# Worked Example: Antibody Edits Against a Ribosome-Binding Factor

## The starting design

The target is ribosome-binding factor A from a Flavobacteriales bacterium, a small protein that helps the small ribosomal subunit mature. The binder is an antibody Fv, a paired VH and VL. Its structures, and every judgment here about how well a design binds, were computed, not measured in the laboratory.

Target sequence: MSSVRQNKVARLLLKELSIIFQQNGLDWFPNTMVSVTVVRVAPDFSFAKVYLSVFGDIEPKECIKAANLQAKMIRGILGGQIKSQLRITPEIAFYLDDSLDYAEALDEAFKTL

Starting binder, VH and VL: VH: QVQLLESGAELARPGASVKLSCKASGYDFVVYYMQWVRQRPGQGLEWIGAIGTSSGNTRYSQKFKGKATLTADTSSSTASMQLSSLASEDSAVYYCAREGVYEAYWGQGTSVTVSS VL: DIQMTQSPSSLSASLGGKVTITCKANQDISNRLAWYQHKPGKGPRLLIYYAKKLESGISSRFSGSGSGRDYSFSISNLEPEDAATYYCLQYRSLPPTFGGGTKLEIK

The two are predicted to dock like this:
């Protein structure tokens, strides 16, 4: 089970990343809607897994690959948006919100609690 | 509790316009897209389009380009759809839905009746 | 647009029975398929997503299967509240498109 602080940071990242993808998604992913669905933050806040829903012409796996190639740039934008709230921006990686991957992540988290 | 509350029934003449609203509560409005779907009498469901509630960026089904205009107002947590140049085939129940596929939150539907 | 062919358009079944509904896409949709229950006067209710995953709070009497272009949806141990119209939805490509619906009556 995540701590209260982990949950608060995850909600902040979800909101700010959602805004980033809403603002830039048309340029980054032509004819495709990409939205952030879940954010999981490591206990030490060094890393965040960002789950994306992909809806459109571009293959979902290609969208994830493209997002990860741009992860450093996206983290830079995110850092600018949250600098008043977090001293250090977590590293980020993007994953497909495939129901299989999501279900496995939930099961694994519950087993370690 | 997540709730999407749609505006009341509309009666319009051919050629007119109507604006339907969908007021969201129970969640952070700017995080999710808002989608619109319709059902004509005796017909199945048709996707109209979606709007990024913080960005205002829209996507439309080709059938509804020029017919539907989606907007969102973050200060009131309200998504709206304007339907223009109404014709009898636009008589339908119109639903808003928050990303519909992974989150199962839908409005109750707004009936639009176009009669000459 | 991806076309979804849903069958049958209607069916009638007895309490405690089982029904199966199919949807066929005109191209591969890679399991980006949802199943909805729709009752008059209410918004549609999500039952199944990603072809096989049960939405939170939905009875395990509902199930989905299939891959590629061919998908099936089943309701076991039918109850009176299962009387509704059921729709598949593909969300692989924009615009998302629904099947034509299946009206289920319980006799």

Residues are numbered sequentially along each chain. In the starting model, VH covered the target's first long helix and the strand beside it. VH Asp28, Val30 and Val31 in CDR-H1 met target Lys15, with Asp28 forming a salt bridge to it. Thr53, Ser54, Ser55 and Asn57 in CDR-H2 gathered around target Gln22. VH Tyr33, Ala50 and Arg59 rested against target Met33, and Glu99 in CDR-H3 hydrogen-bonded to target Ser35. VL took the other side, where Tyr91, Leu94 and Pro96 in CDR-L3 met target Phe55, and Arg92 paired with target Glu59. This design was the first incumbent.

## Trial 1: leucine in place of VH Ser55

The edit put leucine in place of Ser55 in CDR-H2. The serine's side chain hydrogen-bonded to the backbone of target Gln22, its own backbone made another bond to Gln22, and it also touched Gln23.

Within the binding region of VH, this edit was predicted to disfavor binding to the target strongly, and the incumbent stayed. The model gave no reliable placement for the complex, so the new contacts are unknown. A likely reason is polarity: leucine's side chain cannot hydrogen-bond as serine's did.

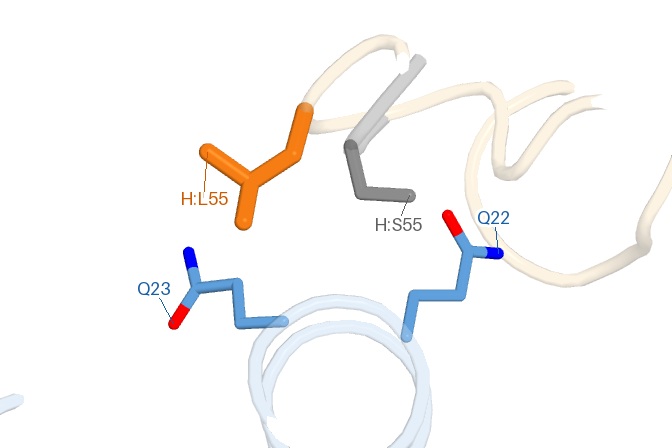
Leucine (orange) in place of VH Ser55 (gray), with target residues Gln22 and Gln23 in blue. Dashes in these pictures mark polar contacts in a single prediction; the text goes by what most predictions agree on, which may be fewer bonds.

## Trial 2: arginine in place of VH Val30

The edit put arginine in place of Val30 in CDR-H1. The valine lay against target Lys15, and its backbone hydrogen-bonded to target Gln22.

The edited binder was likely a far poorer binder than the incumbent, by prediction, and was set aside. Again no trustworthy pose emerged. Arginine and target Lys15 are both positively charged, so repulsion may have contributed.

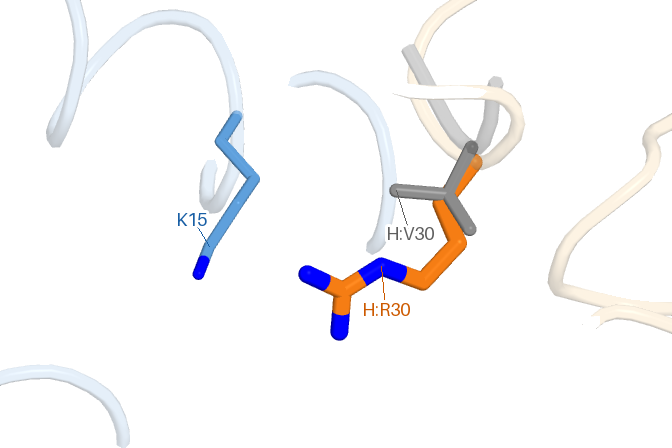
Arginine in place of VH Val30, shown with target Lys15.

## Trial 3: phenylalanine in place of VH Val31

The edit put phenylalanine in place of Val31, the next residue in CDR-H1. The valine made contact with target Leu14 and Lys15.

Where phenylalanine replaced Val31, the binder's predicted affinity slipped by a wide margin, and the incumbent was unchanged. The complex could not be placed with confidence. Both side chains are hydrophobic, so size is the likelier problem: the larger ring may not have fitted where valine did.

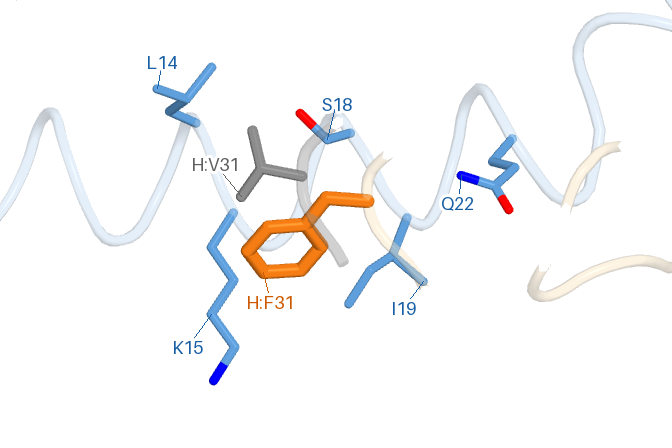
Phenylalanine in place of VH Val31, with target residues Leu14, Lys15, Ser18, Ile19 and Gln22.

## Trial 4: aspartate in place of VH Tyr33, isoleucine in place of VH Tyr102

This trial made two edits together: aspartate in place of Tyr33 in CDR-H1, and isoleucine in place of Tyr102 in CDR-H3. Tyr33 rested on target Gln22 and Met33, while Tyr102 only grazed target Asp97.

Within the binding region of VH, the pair was predicted to disfavor binding strongly, and the incumbent held. Asp33 kept only slight contact with Gln22 and Met33, and Ile102 had no lasting contact. Nearby, VH Ser54 lost its hydrogen bond to Gln22. A small charged side chain is a poor substitute for an aromatic ring against methionine, which may explain part of the loss, but the trial cannot divide the blame between the two edits.

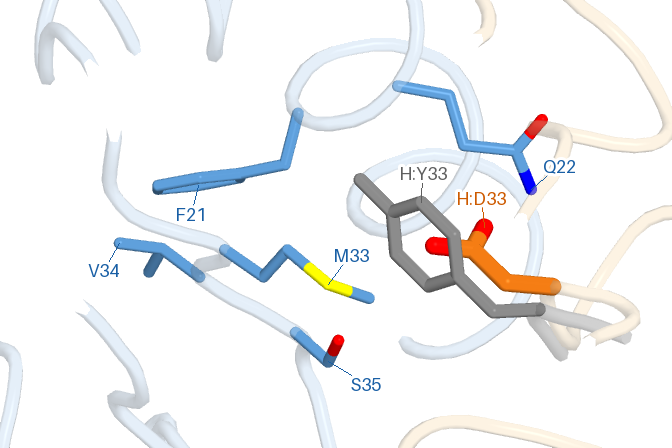
Aspartate in place of VH Tyr33, with target residues Phe21, Gln22, Met33, Val34 and Ser35.

## Trial 5: leucine in place of VH Glu99, asparagine in place of VL Tyr49

Two edits again came together: leucine in place of Glu99 in CDR-H3, and asparagine in place of Tyr49 in the VL framework. Glu99 hydrogen-bonded to target Ser35, whereas Tyr49 had no steady contact with the target.

The doubly edited binder was likely a better binder than the incumbent, by prediction, and it became the new incumbent. Leu99 lightly touched target Phe55, and Asn49 still made no steady contact. Elsewhere, VL Arg32 gained a salt bridge to target Glu59, and VL Arg92 and Ser93 gained hydrogen bonds to target Asp57, while VH Asp28 lost its salt bridge to Lys15. Leucine's hydrophobic side chain may suit the neighborhood of Phe55 better than a charged one, though neither edit was tested alone.

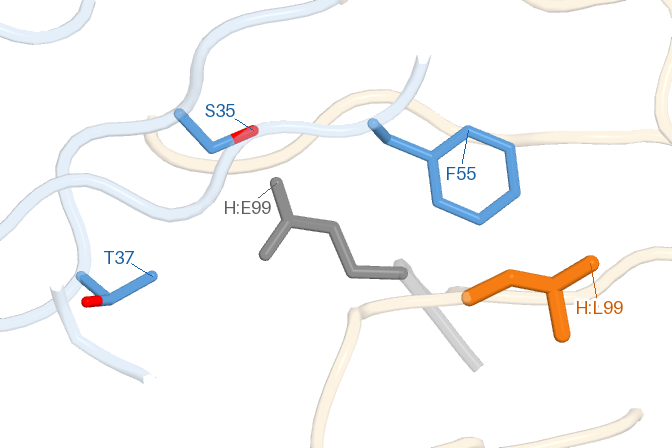
Leucine in place of VH Glu99, with target residues Ser35, Thr37 and Phe55.

## Trial 6: isoleucine in place of VH Gly100

The edit put isoleucine in place of Gly100 in CDR-H3, beside the new Leu99. The glycine, which has no side chain, only brushed target Phe55.

Where isoleucine replaced Gly100, the binder's predicted affinity climbed, and the edited design became the incumbent. Ile100 made light contact with target Ser35, Thr37 and Ser53. The likely gain is simply size: a hydrophobic side chain now occupied space that glycine had left empty.

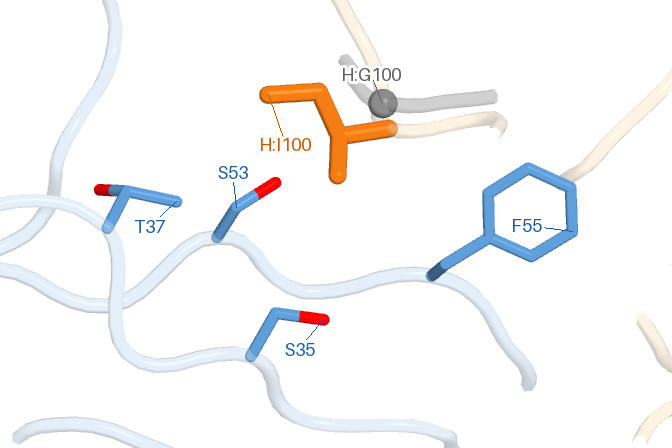
Isoleucine in place of VH Gly100, with target residues Ser35, Thr37, Ser53 and Phe55.

## Trial 7: tryptophan in place of VH Asp28, leucine in place of VH Asn57

This trial paired tryptophan in place of Asp28 in CDR-H1 with leucine in place of Asn57 in CDR-H2. In the incumbent, Asp28 only skimmed target Lys15. The side chain of Asn57 hydrogen-bonded to the backbone of target Gln22 and Gln23, and it also lay against Leu26.

Within the binding region of VH, the pair was predicted to disfavor binding strongly, so the incumbent remained. Trp28 found target Arg11 and Leu14, but Leu57 kept only Gln23. VH Ser55 also lost its side-chain hydrogen bond to Gln22. Replacing a polar side chain with leucine probably cost the bonds at position 57, although the effect of Trp28 cannot be separated out.

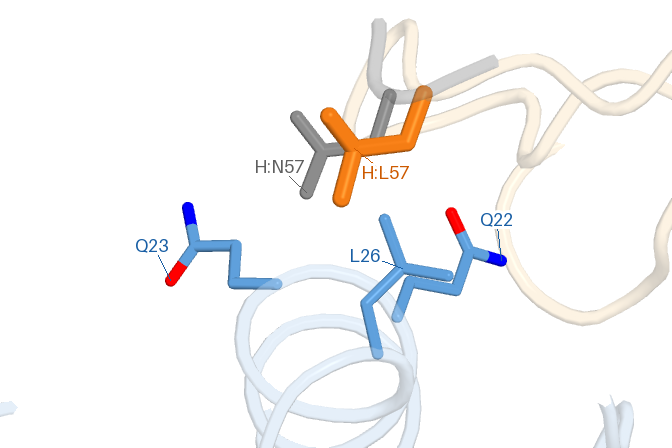
Leucine in place of VH Asn57, with target residues Gln22, Gln23 and Leu26.

## Trial 8: glutamine in place of VL Arg32

The edit put glutamine in place of Arg32 in CDR-L1. The arginine formed a salt bridge with target Glu59 and rested on Pro60.

The edited binder was likely on par with the incumbent, by prediction, and was not carried forward. Gln32 kept Pro60 but, being uncharged, lost the salt bridge. That charge pair therefore appears to have contributed little overall.

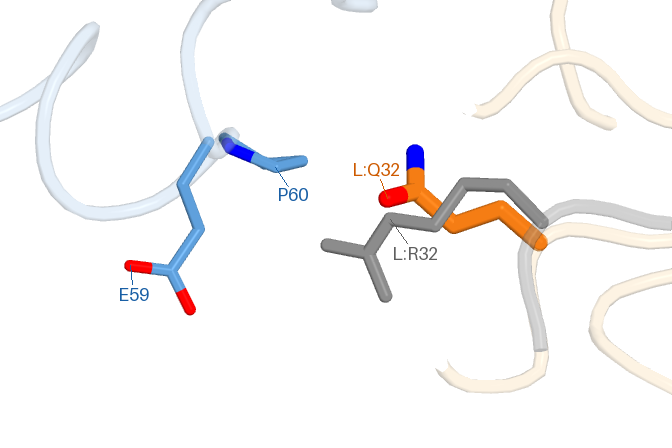
Glutamine in place of VL Arg32, with target residues Glu59 and Pro60.

## Trial 9: isoleucine in place of VH Tyr32

The edit put isoleucine in place of Tyr32 in CDR-H1. The tyrosine made only glancing contact with target Gln22 and Thr37.

Where isoleucine replaced Tyr32, the binder's predicted affinity slipped, and the incumbent stayed. Ile32 gained a backbone hydrogen bond to Gln22, yet VL Leu94 lost its backbone bond to target Asn31, and VH Arg59 shifted from Asn31 toward Leu26, Thr32 and Met33. These mixed changes do not clearly explain the decline.

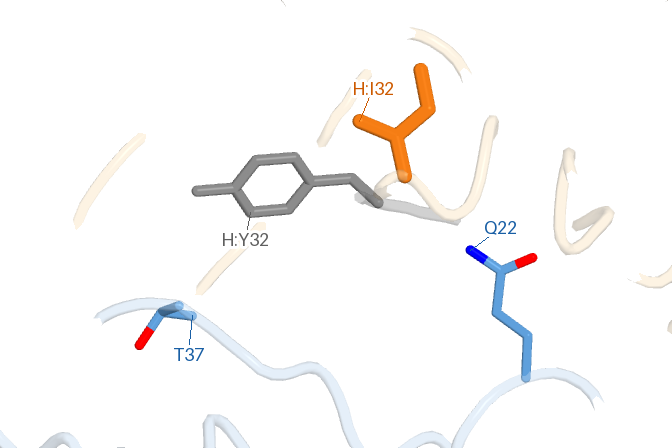
Isoleucine in place of VH Tyr32, with target residues Gln22 and Thr37.

## Trial 10: tyrosine in place of VL Lys53

The edit put tyrosine in place of Lys53 in CDR-L2. The lysine touched target Leu100 and formed a salt bridge with target Glu104.

Within the binding region of VL, this edit was predicted to have a neutral influence on binding, and the incumbent was kept. Tyr53 lost the salt bridge but rested on target Ala103. The new contact may have offset the lost charge pair.

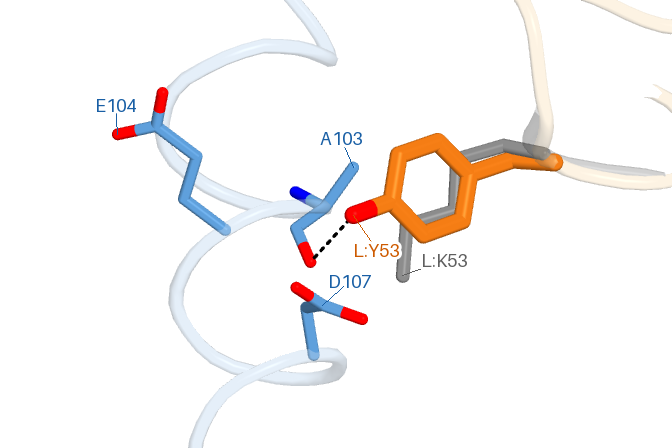
Tyrosine in place of VL Lys53, the old binder laid onto the new pose, with target residues Ala103, Glu104 and Asp107.

## Trial 11: leucine in place of VL Pro96

The edit put leucine in place of Pro96 in CDR-L3. The proline lay against target Phe55.

The edited binder was likely a better binder than the incumbent, by prediction, and took its place. Leu96 still met Phe55, now joined there by firmer contact from VH Leu99. VL Arg32 lost its salt bridge to Glu59, without preventing the gain. Leucine's larger, more flexible side chain may have suited the hydrophobic surface of Phe55 better.

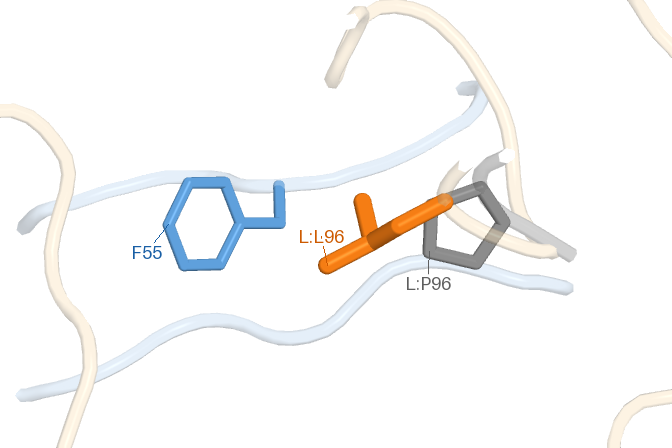
Leucine in place of VL Pro96, with target Phe55.

## Trial 12: serine in place of VL Tyr91

The edit put serine in place of Tyr91 in CDR-L3. The tyrosine touched target Phe55 and made a backbone-to-backbone hydrogen bond with Gly56.

Where serine replaced Tyr91, the binder's predicted affinity was preserved, and the incumbent stayed. Ser91 kept both contacts, while VH Arg59 lost its contact with Leu26 and its bond to the backbone of Thr32. The aromatic ring seems to have been dispensable here.

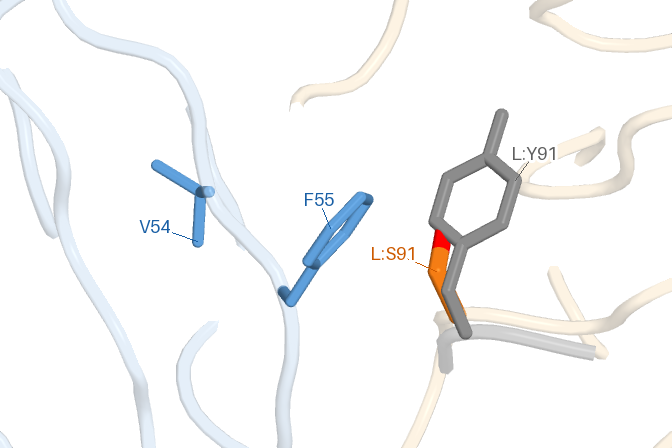
Serine in place of VL Tyr91, with target residues Val54 and Phe55.

## Trial 13: tyrosine in place of VH Arg59, glutamine in place of VH Val101

Two edits were joined: tyrosine in place of Arg59 in CDR-H2, and glutamine in place of Val101 in CDR-H3. Arg59 touched target Leu26 and Met33, and its side chain bonded to the backbone of Thr32. Val101 lay against Phe55, with a backbone hydrogen bond to Ser53.

Within the binding region of VH, the pair was predicted to have a neutral influence on binding, and the incumbent was retained. Tyr59 reproduced all of arginine's contacts and added Thr32 packing. Gln101 gave up Ser53 and Phe55 for a hydrogen bond to the backbone of target Asp97. Gains and losses may have balanced, but the individual effects are unresolved.

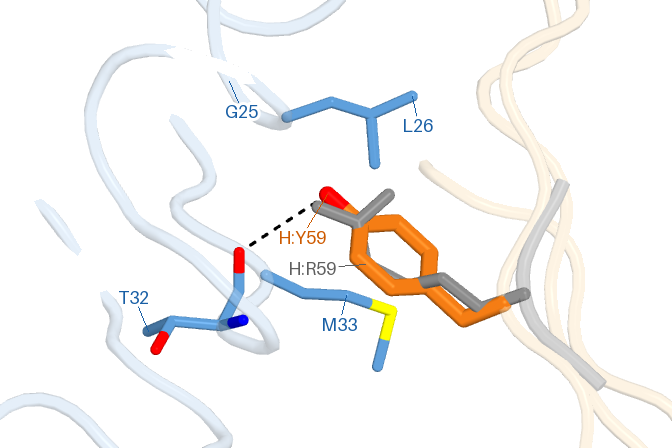
Tyrosine in place of VH Arg59, with target residues Gly25, Leu26, Thr32 and Met33.

## Trial 14: methionine in place of VH Arg59

The edit returned to Arg59 alone, now with methionine in its place. The arginine's contacts were those just described: Leu26, Met33 and the backbone of Thr32.

The edited binder was likely on par with the incumbent, by prediction, which therefore stayed. Met59 kept Leu26 and Met33 but lost the hydrogen bond to Thr32. Hydrophobic contact may be enough at this position.

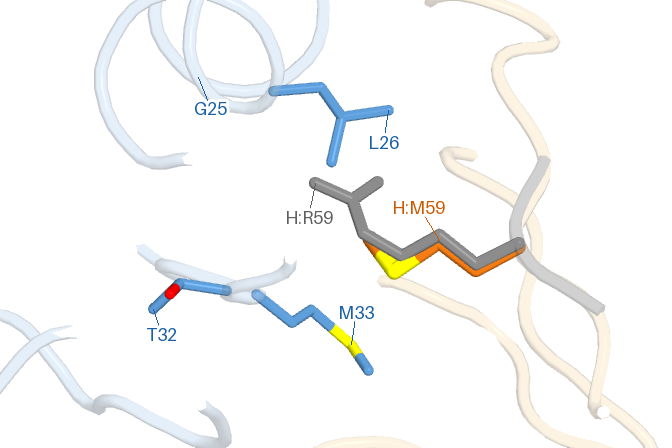
Methionine in place of VH Arg59, with target residues Gly25, Leu26, Thr32 and Met33.

## Trial 15: proline in place of VH Thr53

The edit put proline in place of Thr53 in CDR-H2. The threonine's backbone hydrogen-bonded to target Gln22.

Where proline replaced Thr53, the binder's predicted affinity was preserved, and the incumbent was kept. Pro53 only grazed Gln22, and Ser55 lost its backbone bond there. In turn, the backbone of VH Val31 gained a bond to Gln22, and Asn57 gained one to the backbone of Gln23. These exchanges may have compensated.

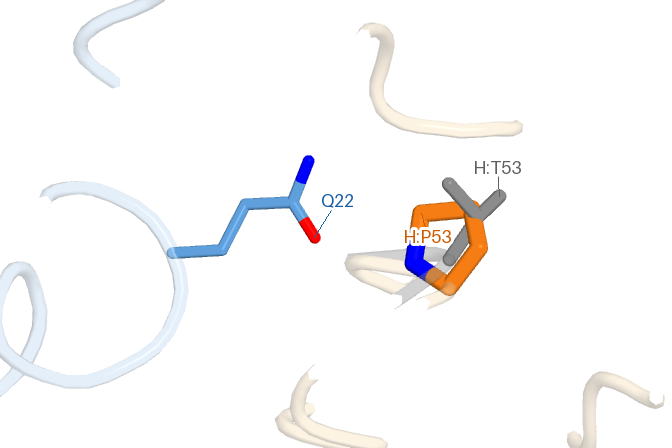
Proline in place of VH Thr53, with target Gln22.

## The final design

The best design was the one from Trial 11, predicted to bind far better than the starting design. It carried leucine at VH 99, isoleucine at VH 100, asparagine at VL 49 and leucine at VL 96.

Final binder, VH and VL: VH: QVQLLESGAELARPGASVKLSCKASGYDFVVYYMQWVRQRPGQGLEWIGAIGTSSGNTRYSQKFKGKATLTADTSSSTASMQLSSLASEDSAVYYCARLIVYEAYWGQGTSVTVSS VL: DIQMTQSPSSLSASLGGKVTITCKANQDISNRLAWYQHKPGKGPRLLINYAKKLESGISSRFSGSGSGRDYSFSISNLEPEDAATYYCLQYRSLPLTFGGGTKLEIK

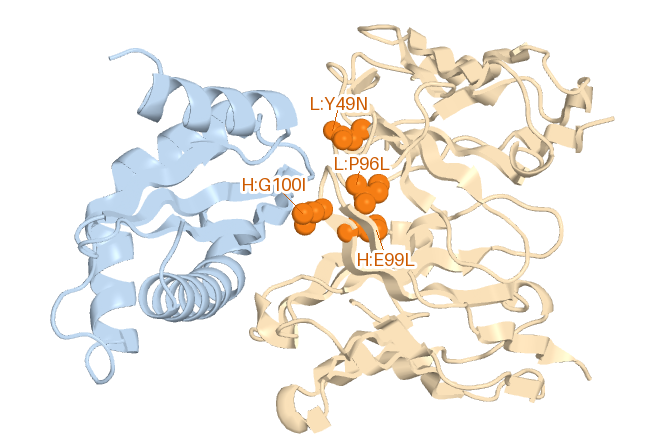
The whole final complex, with the target in pale blue, the binder in pale orange, and the side chains that differ from the start as orange spheres.

## What this target wants from a binder

The predictions favor two areas of contact. Around target Gln22, they favor small, polar side chains in CDR-H2: Ser55 should stay, and Asn57 probably should too, though its loss was tested only alongside another edit. In CDR-H1, they favor modest hydrophobic residues at VH 30 and 31, avoiding positive charge near Lys15 and a bulky ring at 31. Tyrosine is favored at VH 32 and, less certainly, at VH 33, where aspartate was tried only as one of a pair.

Around target Phe55 and the neighboring strands, the predictions favor hydrophobic side chains: isoleucine at VH 100, leucine at VL 96 and perhaps leucine at VH 99, whose benefit was never separated from that of VL Asn49.

Other positions look tolerant. VH 53 accepted proline, VH 59 accepted methionine, VL 32 glutamine, VL 53 tyrosine and VL 91 serine, all with little predicted change. The salt bridges at VL 32 and VL 53 therefore seem poor places to seek large gains. The better course, on these predictions, is to protect the polar contacts at Gln22 and fill the hydrophobic space near Phe55.